The target is a short-chain dehydrogenase/reductase from Mesangiospermae.

Target sequence: MEGAISSRPNTRVAVVTGGNKGIGFEVCRQLAVDGGVTVVLTARDEARGAEAAERLRALGVTDAVFHQLDITDASSIATLVYFLDTRFGKLDILVNNAGVGGVEYPQELEANDGQFAGLDSKQRLEWMVKNVREPIDAARKAVETNYYGTKHVTQALLPLLQSSKEGRIVTVSSEYGLLRLISNEEARRDLNDIDNLTEERLDELLGKFLNDFEEGDALETHGWPTGFSAYKVAMAATNAYSRILARRHPMLRVNCAHPGYVKTDMSMGSGVLTPEEGAQRVVMVALLPDGGPTGKYFTKGEEASFV

Starting minibinder sequence: MSREEAIEIIVRLHEEELDMEALEEVLKEAFGKDWRTALHVVMMMFGDEGVENEEELRKMLRDLFEVMRELRRR

The two are predicted to dock like this:
């Protein structure tokens, strides 16, 4: 393809996971427009990702590139790595945005049950109260996607990031990942002891969490957060992993950014910020001047504690 | 904390940049051990396009308190 996008020596290349909607889509647009970055928009669903890339082009991002990526699929990750290596030979910015909520909502159940038909508003509330849940399967999916998927795609891309003059990793985070939400003293201490924390220890802690999750009331007894439980724990582990990476790779800038409470499909439309406003908080971190902070958590445009 | 005090706090949190820790704390005080269920239902209310104004949100929150009280008695 003679008209294909080629790597320019001074143009930065970015990958955004979960880039087809919400915050991820706006991160792609703002990196391209405000940062002058060549953006590889990635998404699990081929059709939705291709549609998102067309939306970017309609908004004036004519050099937008789509590449399929399922961060839970090793072969999908390997295909992305090969594409980036052969097309660009480097990666300058990785934005980890893909994730799931770890909850099964009644609205997703409505079509299967049919009980919503003919209910008044109070009866619908009663049905929702009886049926909303955080099942173990959703919790496992949240840990696998949000922590392991993010870790695996990041690890696979490290060689390309290290080929950049100053490679950058920005992970979309949340106040739900702060260590003060974990009352388990051993876990909180170990997750904050970045100098000694290992990936094996993270595996052990997540395994313990999932076992306690499955044992009914064991979460609270063992000091795990409840209410978006797996989301909170997976985010805390992902924050800790980002801090380990920052210390292991001093030439990289590895940071976490909280986009605020954004109106997205994951929040069920409940956020007060637009995707554009949330994305700005992520992009600001990705485009910090060279030699900037690493191993930090940002909220509302400022550094804050991981605790 | 009274029901109406909790509703006022929840409505204010919805109108401002939502502080999820503050929301959880008011729900824990108001609903006790059932606070996680309340959290999920409240988040769905916040996202419901049919809840267009503060008065409708307050009404749904009052209904939630009644529903959860009724289910607890059963």
């Amino acid at each position: 393809m003679e008209g294909a996008i080629s790597s320019r020596p001074n143009t930065r290349v970015a990958v955004v996971t979960g880039g087809n909607k919400g915050i991820g889509f706006e991160v792609c647009r703002q990196l391209a427009v405000d940062g002058g970055v060549t953006v590889v928009l990635t998404a699990r669903d081929e059709a939705r990702g291709a549609e998102a890339a067309e939306r970017l082009r309609a908004l004036g991002v004519t050099d937008a590139v789509f590449h399929q990526l399922d961060i839970t699929d090793a072969s999908s990750i390997a295909t992305l790595v090969y594409f980036l290596d052969t097309r660009f030979g480097k990666l300058d910015i990785l934005v980890n945005n893909a994730g799931v909520g770890g909850v099964e909502y009644p609205q997703e159940l409505e079509a299967n049950d049919g009980q919503f038909a003919g209910l008044d508003s109070k009866q619908r509330l009663e049905w929702m109260v009886k049926n909303v849940r955080e099942p173990i399967d959703a919790a496992r999916k949240a840990v696998e996607t949000n922590y392991y998927g993010t870790k695996h795609v990041t690890q696979a891309l490290l060689p390309l990031l290290q080929s950049s003059k100053e490679g950058r990793i920005v992970t979309v985070s949340s106040e739900y990942g702060l260590l003060r939400l974990i009352s388990n003293e051993e876990a909180r201490r170990d997750l904050n002891d970045i100098d000694n924390l290992t990936e094996e220890r993270l595996d052990e802690l997540l395994g313990k969490f999932l076992n306690d999750f499955e044992e009914g009331d064991a979460l609270e007894t063992h000091g795990w957060p409840t209410g978006f439980s797996a989301y909170k724990v997976a985010m805390a582990a992902t924050n800790a992993y980002s801090r380990i990476l920052a210390r292991r790779h001093p030439m990289l800038r590895v940071n976490c950014a909280h986009p605020g409470y954004v109106k997205t499909d994951m929040s069920m439309g409940s956020g007060v910020l637009t995707p554009e406003e949330g994305a700005q908080r992520v992009v600001m971190v990705a485009l910090l001047p060279d030699g900037g902070p690493t191993g930090k958590y940002f909220t509302k445009g400022e550094e804050a504690s991981f605790v | 904390m009274s029901r109406e005090e909790a509703i006022e706090i929840i409505v204010r949190l919805h109108e401002e940049e939502l502080d999820m820790e503050a929301l959880e704390e008011v729900l824990k005080e108001a609903f006790g051990k059932d606070w996680r269920t309340a959290l999920h239902v409240v988040m769905m209310m916040f996202g419901d396009e049919g809840v267009e104004n503060e008065e409708e949100l307050r009404k749904m929150l009052r209904d939630l308190f009644e529903v959860m009280r009724e289910l607890r008695r059963r």

All structures and outcomes here are computed, and none rests on a measurement.

The first trial is L18F+L39M+F46W+L71Y, which is predicted to perform far worse than the current lead, here the starting design. Binder positions 18 and 46 keep their target partners, Tyr261 and Ser270, but Met39 loses the target's Gly227, and Tyr71 loses its Glu126 and Lys130. The binder's Glu17 also switches its salt bridge from the target's Arg281 to Lys300. The new side chains may fit less well, though no single mutation can be blamed.

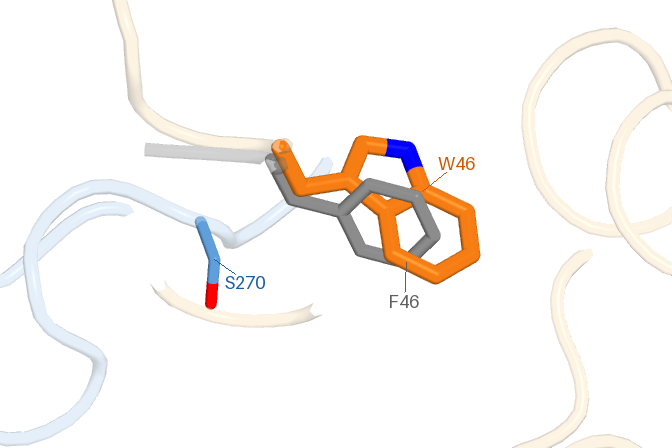
F46W is shown beside the target's Ser270, with the old side chain gray, the new one orange and target residues blue. In every panel, a dashed line is a polar contact in that particular model; a bond that most other predictions lack is treated as absent in the text.

With H14Y+M20Q, predicted binding weakens sharply. The binder's His14 only grazes the target's Val272, while its Met20 lies against the target's Tyr176 and Tyr261. A polar amide may be a poor partner for those rings, but the variant cannot be placed reliably, and either mutation could be responsible.

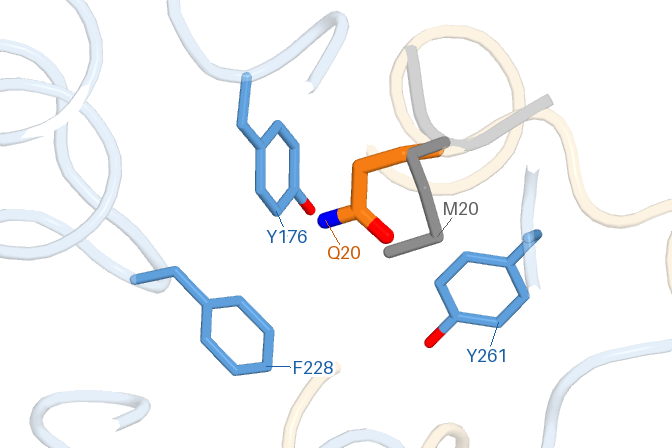
M20Q, laid onto the earlier design's pose, appears with the target's Tyr176, Phe228 and Tyr261.

The E21Y+E24Y+W35T+F46L variant is heavily impaired in predicted binding and has no dependable pose. It removes the salt bridges from the binder's Glu21 and Glu24 to the target's Arg180 and Lys232, respectively, along with the Glu24 hydrogen bond to the target's Tyr176. It also shrinks the side chains touching the target's Thr226 and Ser270. These effects cannot be separated.

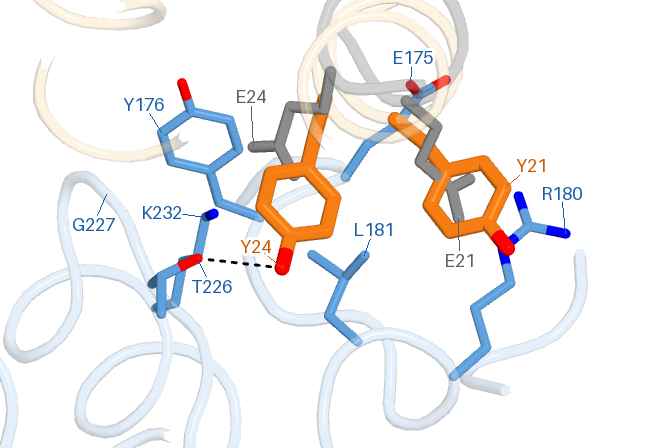
E21Y and E24Y are shown with target residues including Tyr176, Arg180, Leu181 and Lys232.

For G47Y, the computed strength of binding stays about the same. Gly47, in the binder's third helix, scarcely reaches the target, whereas tyrosine meets the target's Val262, Lys263 and Val272 and forms a backbone hydrogen bond with Thr264. Losses elsewhere may offset this, including the salt bridge from the binder's Glu66 to the target's Lys122. The mutation is not kept.

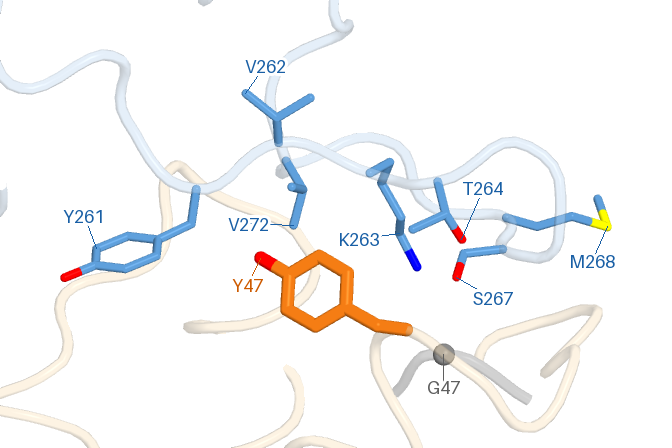
G47Y is shown with target residues including Val262, Lys263, Thr264 and Val272.

For V67L, the predicted verdict is strongly unfavorable. Val67, in the binder's fourth helix, nestles against the target's Lys122, Leu125, Glu126 and Val129. Leucine is equally nonpolar but longer and differently branched, which suggests a tight fit that depends on shape. The variant yields no trustworthy pose in which to check this.

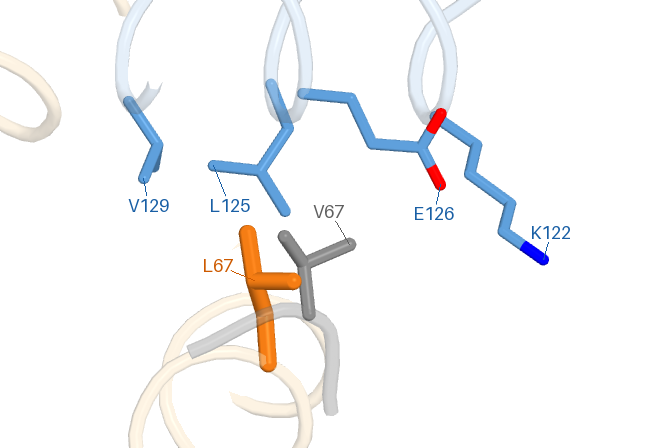
V67L appears with the target's Lys122, Leu125, Glu126 and Val129.

Against the target, M44A is predicted to perform better than the current lead. Met44, in the binder's third helix, touches the target's Tyr105 and Met128, and alanine retains the Tyr105 contact. A small side chain that favors helices may let the binder seat more comfortably. The binder's Arg74 also no longer sits near the like charge of the target's Lys130. This variant becomes the current lead.

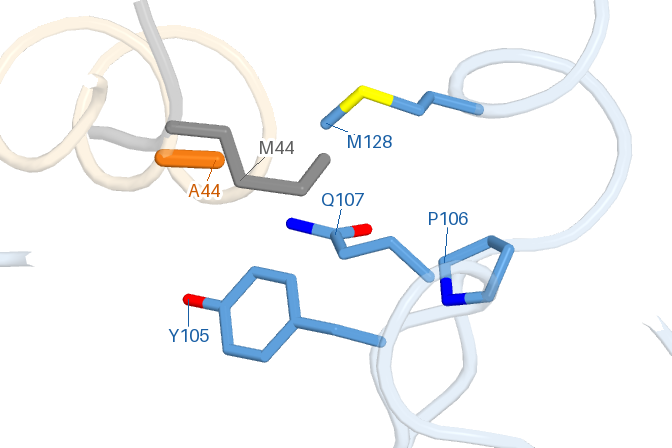
M44A appears with the target's Tyr105, Pro106, Gln107 and Met128.

With E21K, modelled binding weakens greatly. Glu21, in the binder's second helix, pairs with the target's Arg180 and rests against its Leu181, while lysine keeps only a faint contact with Arg180. Reversing the charge probably turns attraction into repulsion.

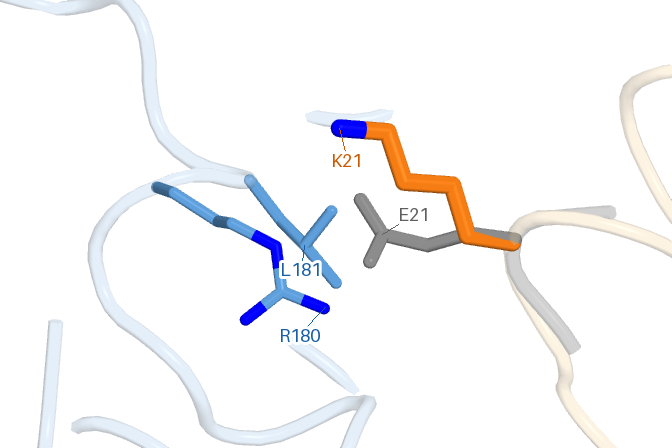
E21K is shown beside the target's Arg180 and Leu181.

The E15A+L18V+E24D+L71P variant is severely impaired in predicted binding, and its pose shifts. The binder's Ala15 gains little, and its Val18 hardly reaches the target's Tyr261. The shorter Asp24 keeps the salt bridge to the target's Lys232 but loses its Tyr176. Pro71, a likely helix breaker, gives up the target's Val129 and Lys130. Several of these losses may contribute.

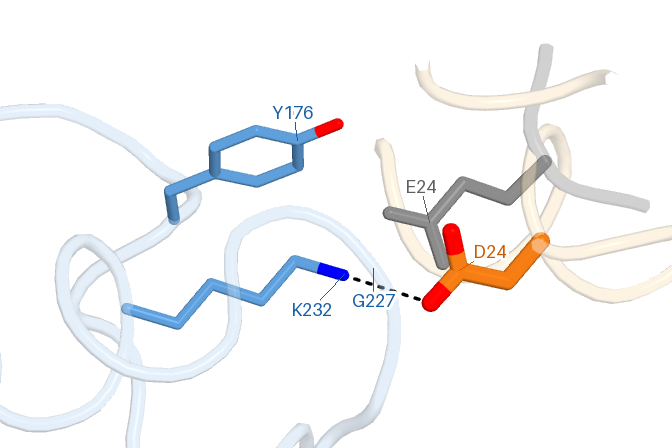
E24D appears with the target's Tyr176, Gly227 and Lys232.

For M20F+M43N, the expected strength of binding shrinks markedly. The binder's Phe20 still touches the target's Tyr176 and Tyr261, but the backbone hydrogen bond to its Glu175 is gone. Asn43 puts a polar group where methionine met the target's Phe228. The binder's Arg36 also loses its salt bridge to the target's Glu220 and hydrogen bond to Thr226. Either the rigid ring or the amide could be the cause.

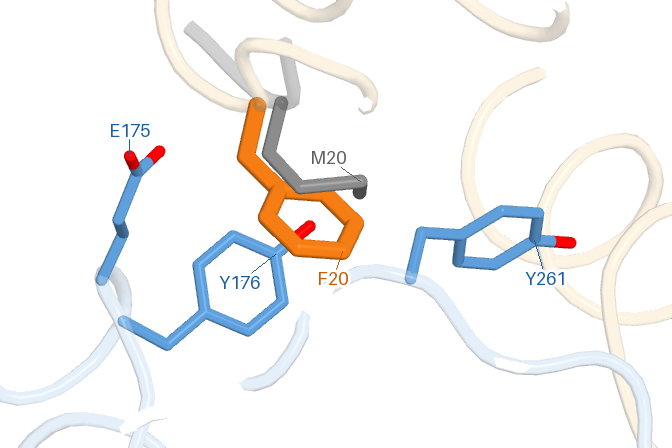
M20F is shown with the target's Glu175, Tyr176 and Tyr261.

For M20L, the computed verdict is neutral. Leucine preserves the backbone hydrogen bond to the target's Glu175 and the contact with its Tyr176, though it loses Tyr261. New contacts elsewhere, including a backbone hydrogen bond between the binder's Glu15 and the target's Gly271, bring no net gain. Leucine seems an adequate nonpolar substitute, and the current lead stays.

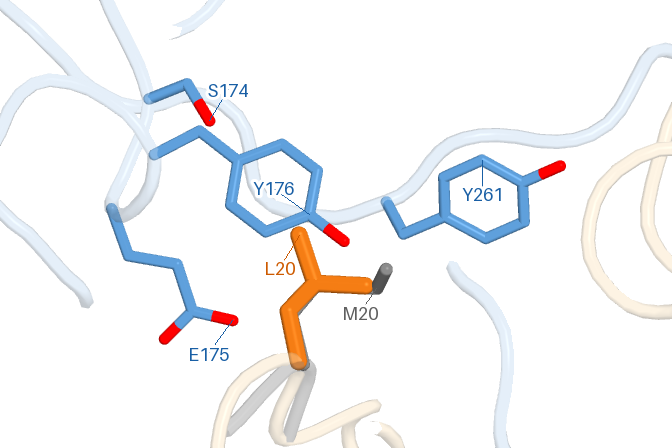
M20L appears with the target's Ser174, Glu175, Tyr176 and Tyr261.

E15Q+M20L+A30M+H40Y is predicted to perform better than the current lead. In the binder's third helix, Tyr40 keeps histidine's contacts with the target's Val103, Val132 and Phe228 and its hydrogen bond to Glu134. It adds the target's Gly227 and Tyr105, with a backbone hydrogen bond to the latter. A larger ring with a polar tip plausibly suits this mostly nonpolar pocket.

The binder's Gln15 bonds backbone to backbone with the target's Gly271, Met30 makes no lasting contact, and Leu20 was neutral alone. Tyr40 is therefore an appealing explanation, but it is not tested in isolation. All four mutations are carried forward.

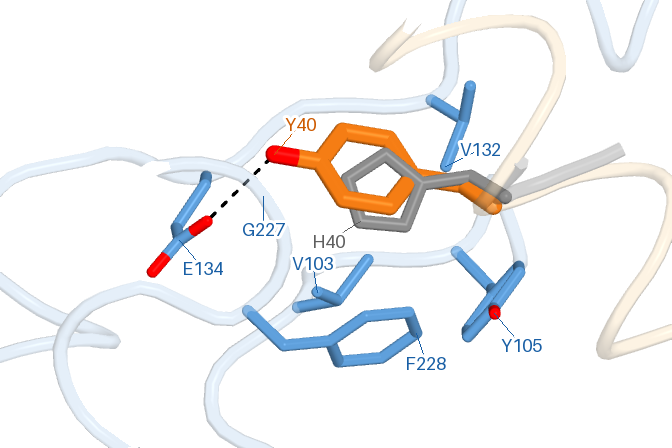
H40Y is shown with the target's Val103, Tyr105, Val132, Glu134, Gly227 and Phe228.

With M45I+G47N, predicted binding improves. The binder's Met45 only brushes the target's Leu125, whereas the branched isoleucine settles against it, a natural hydrophobic pairing. Asn47, like the glycine before it, stays marginal to the interface. The binder's Glu49 and Asp63 gain contacts with the target's Asp265 and Lys122, respectively, and its Glu70 no longer lies near the like charge of the target's Glu126. Credit cannot be divided, and both mutations join the current lead.

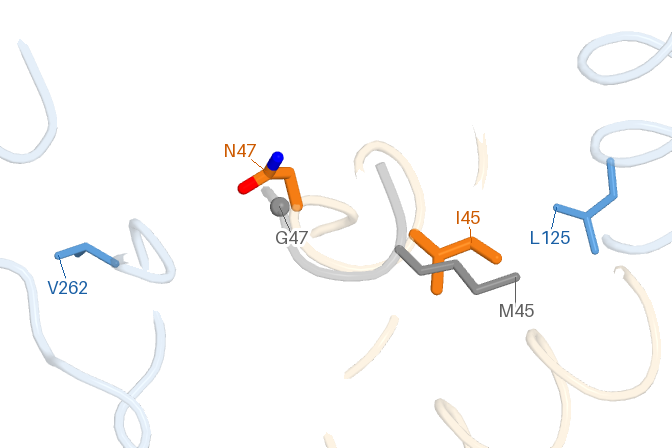
M45I and G47N appear with the target's Leu125 and Val262.

Binding-wise, the reversion L20M is essentially unchanged in the prediction. Methionine keeps the target's Tyr176 but loses leucine's contact and backbone hydrogen bond with Glu175, so that bond appears dispensable here. The two side chains again look interchangeable, and leucine is retained.

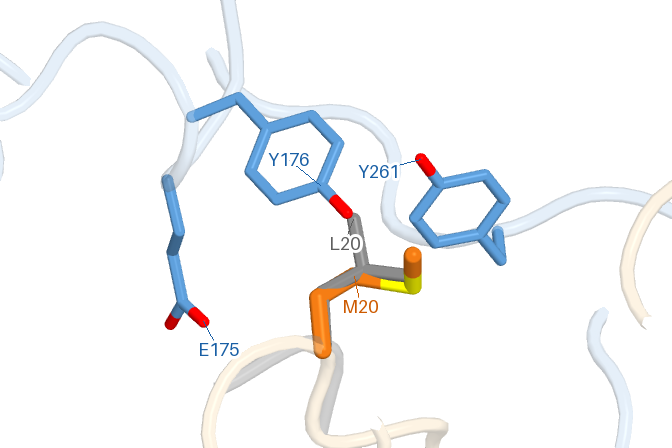
L20M is shown with the target's Glu175, Tyr176 and Tyr261.

For E17I+E21Q+A44I+L71V, the modelled strength of binding falls steeply. Ile17, in a binder loop, loses the target's Leu273 and the salt bridge to its Arg281. Gln21 has only a hydrogen bond to the target's Arg180 in place of a salt bridge, and Val71 loses the target's Lys130. Ile44 touches the same target residues as alanine now does, Tyr105 and Met128, but the binder's Tyr40 parts from Tyr105. Crowding at position 44 is one plausible cause among several.

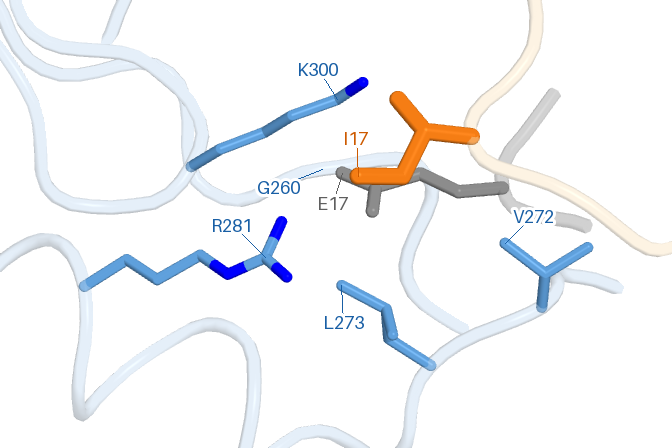
E17I appears with the target's Gly260, Val272, Leu273, Arg281 and Lys300.

For E54M, the predicted verdict is neutral. Neither glutamate nor methionine at this site in the binder's fourth helix holds a contact with the target, which probably explains the indifference. The mutation is not adopted.

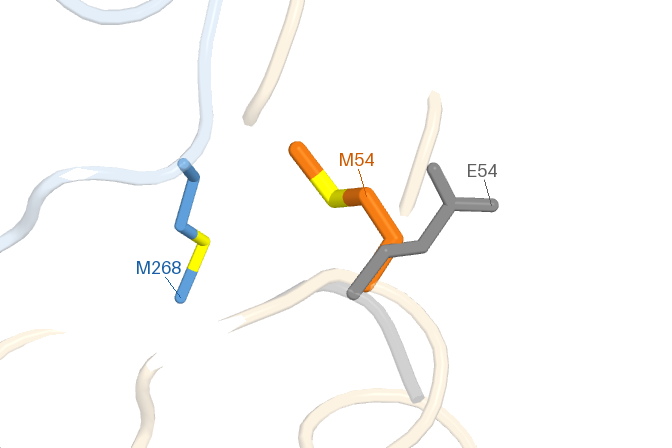
E54M is shown with the target's Met268.

Against the target, E21V is predicted to perform on par with the current lead. Valine keeps the contact with the target's Leu181 and gives up the salt bridge to its Arg180 and the backbone hydrogen bond to its Glu175. It also removes a negative charge near Glu175, which may compensate. The salt bridge thus seems optional, and the earlier penalty for lysine more likely reflects its positive charge. Glu21 stays.

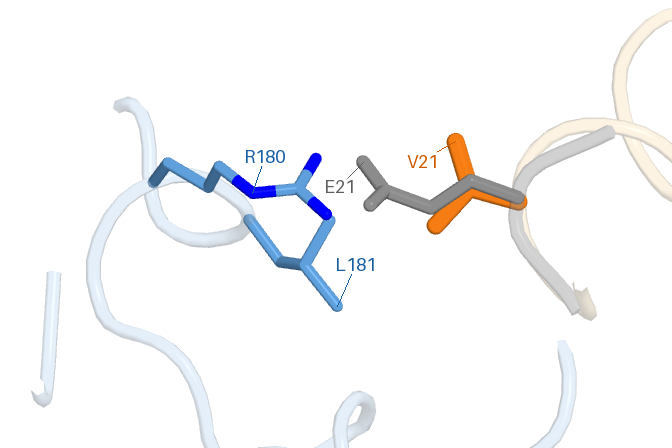
E21V appears beside the target's Arg180 and Leu181.

The best design overall carries E15Q+M20L+A30M+H40Y+M44A+M45I+G47N. It has a confidently modelled interface and is predicted to bind far better than the starting design.

Final sequence: MSREEAIEIIVRLHQEELDLEALEEVLKEMFGKDWRTALYVVMAIFNDEGVENEEELRKMLRDLFEVMRELRRR

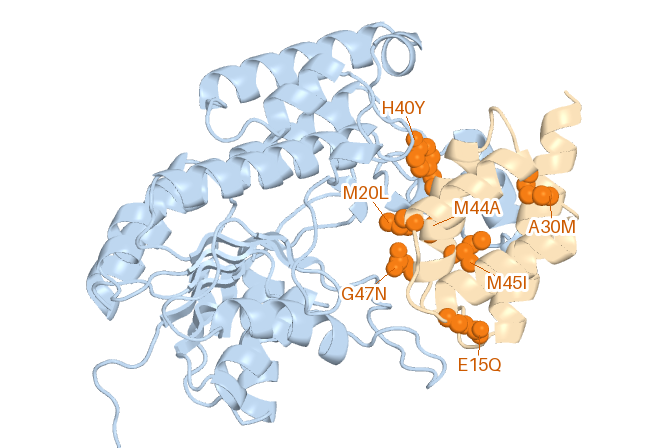
The final complex is shown with the target pale blue, the binder pale orange and the side chains that differ from the start as orange spheres.

The predictions favor a binder whose third and fourth helices present closely fitted, largely nonpolar side chains. The clearest evidence is for a small residue, alanine, at position 44 by the target's Tyr105, and for valine over leucine at 67 by its Val129. Tyr40, in the pocket around the target's Val103, Glu134 and Phe228, and Ile45, against its Leu125, are supported as parts of favorable combinations. Binder position 20 takes leucine or methionine against the target's Tyr176.

Around this core, the favored design keeps the binder's Glu17, Glu24 and Arg36 paired with the target's Arg281, Lys232 and Glu220, respectively, and retains Leu18, Met43 and Leu71, although none of these is tested alone. Position 21 accepts glutamate or valine, while 47 and 54 show some latitude. The predictions argue against a positive charge facing the target's Arg180 and against extra bulk at binder positions 44 and 67. More tentatively, they disfavor glutamine or phenylalanine at 20 and proline at 71.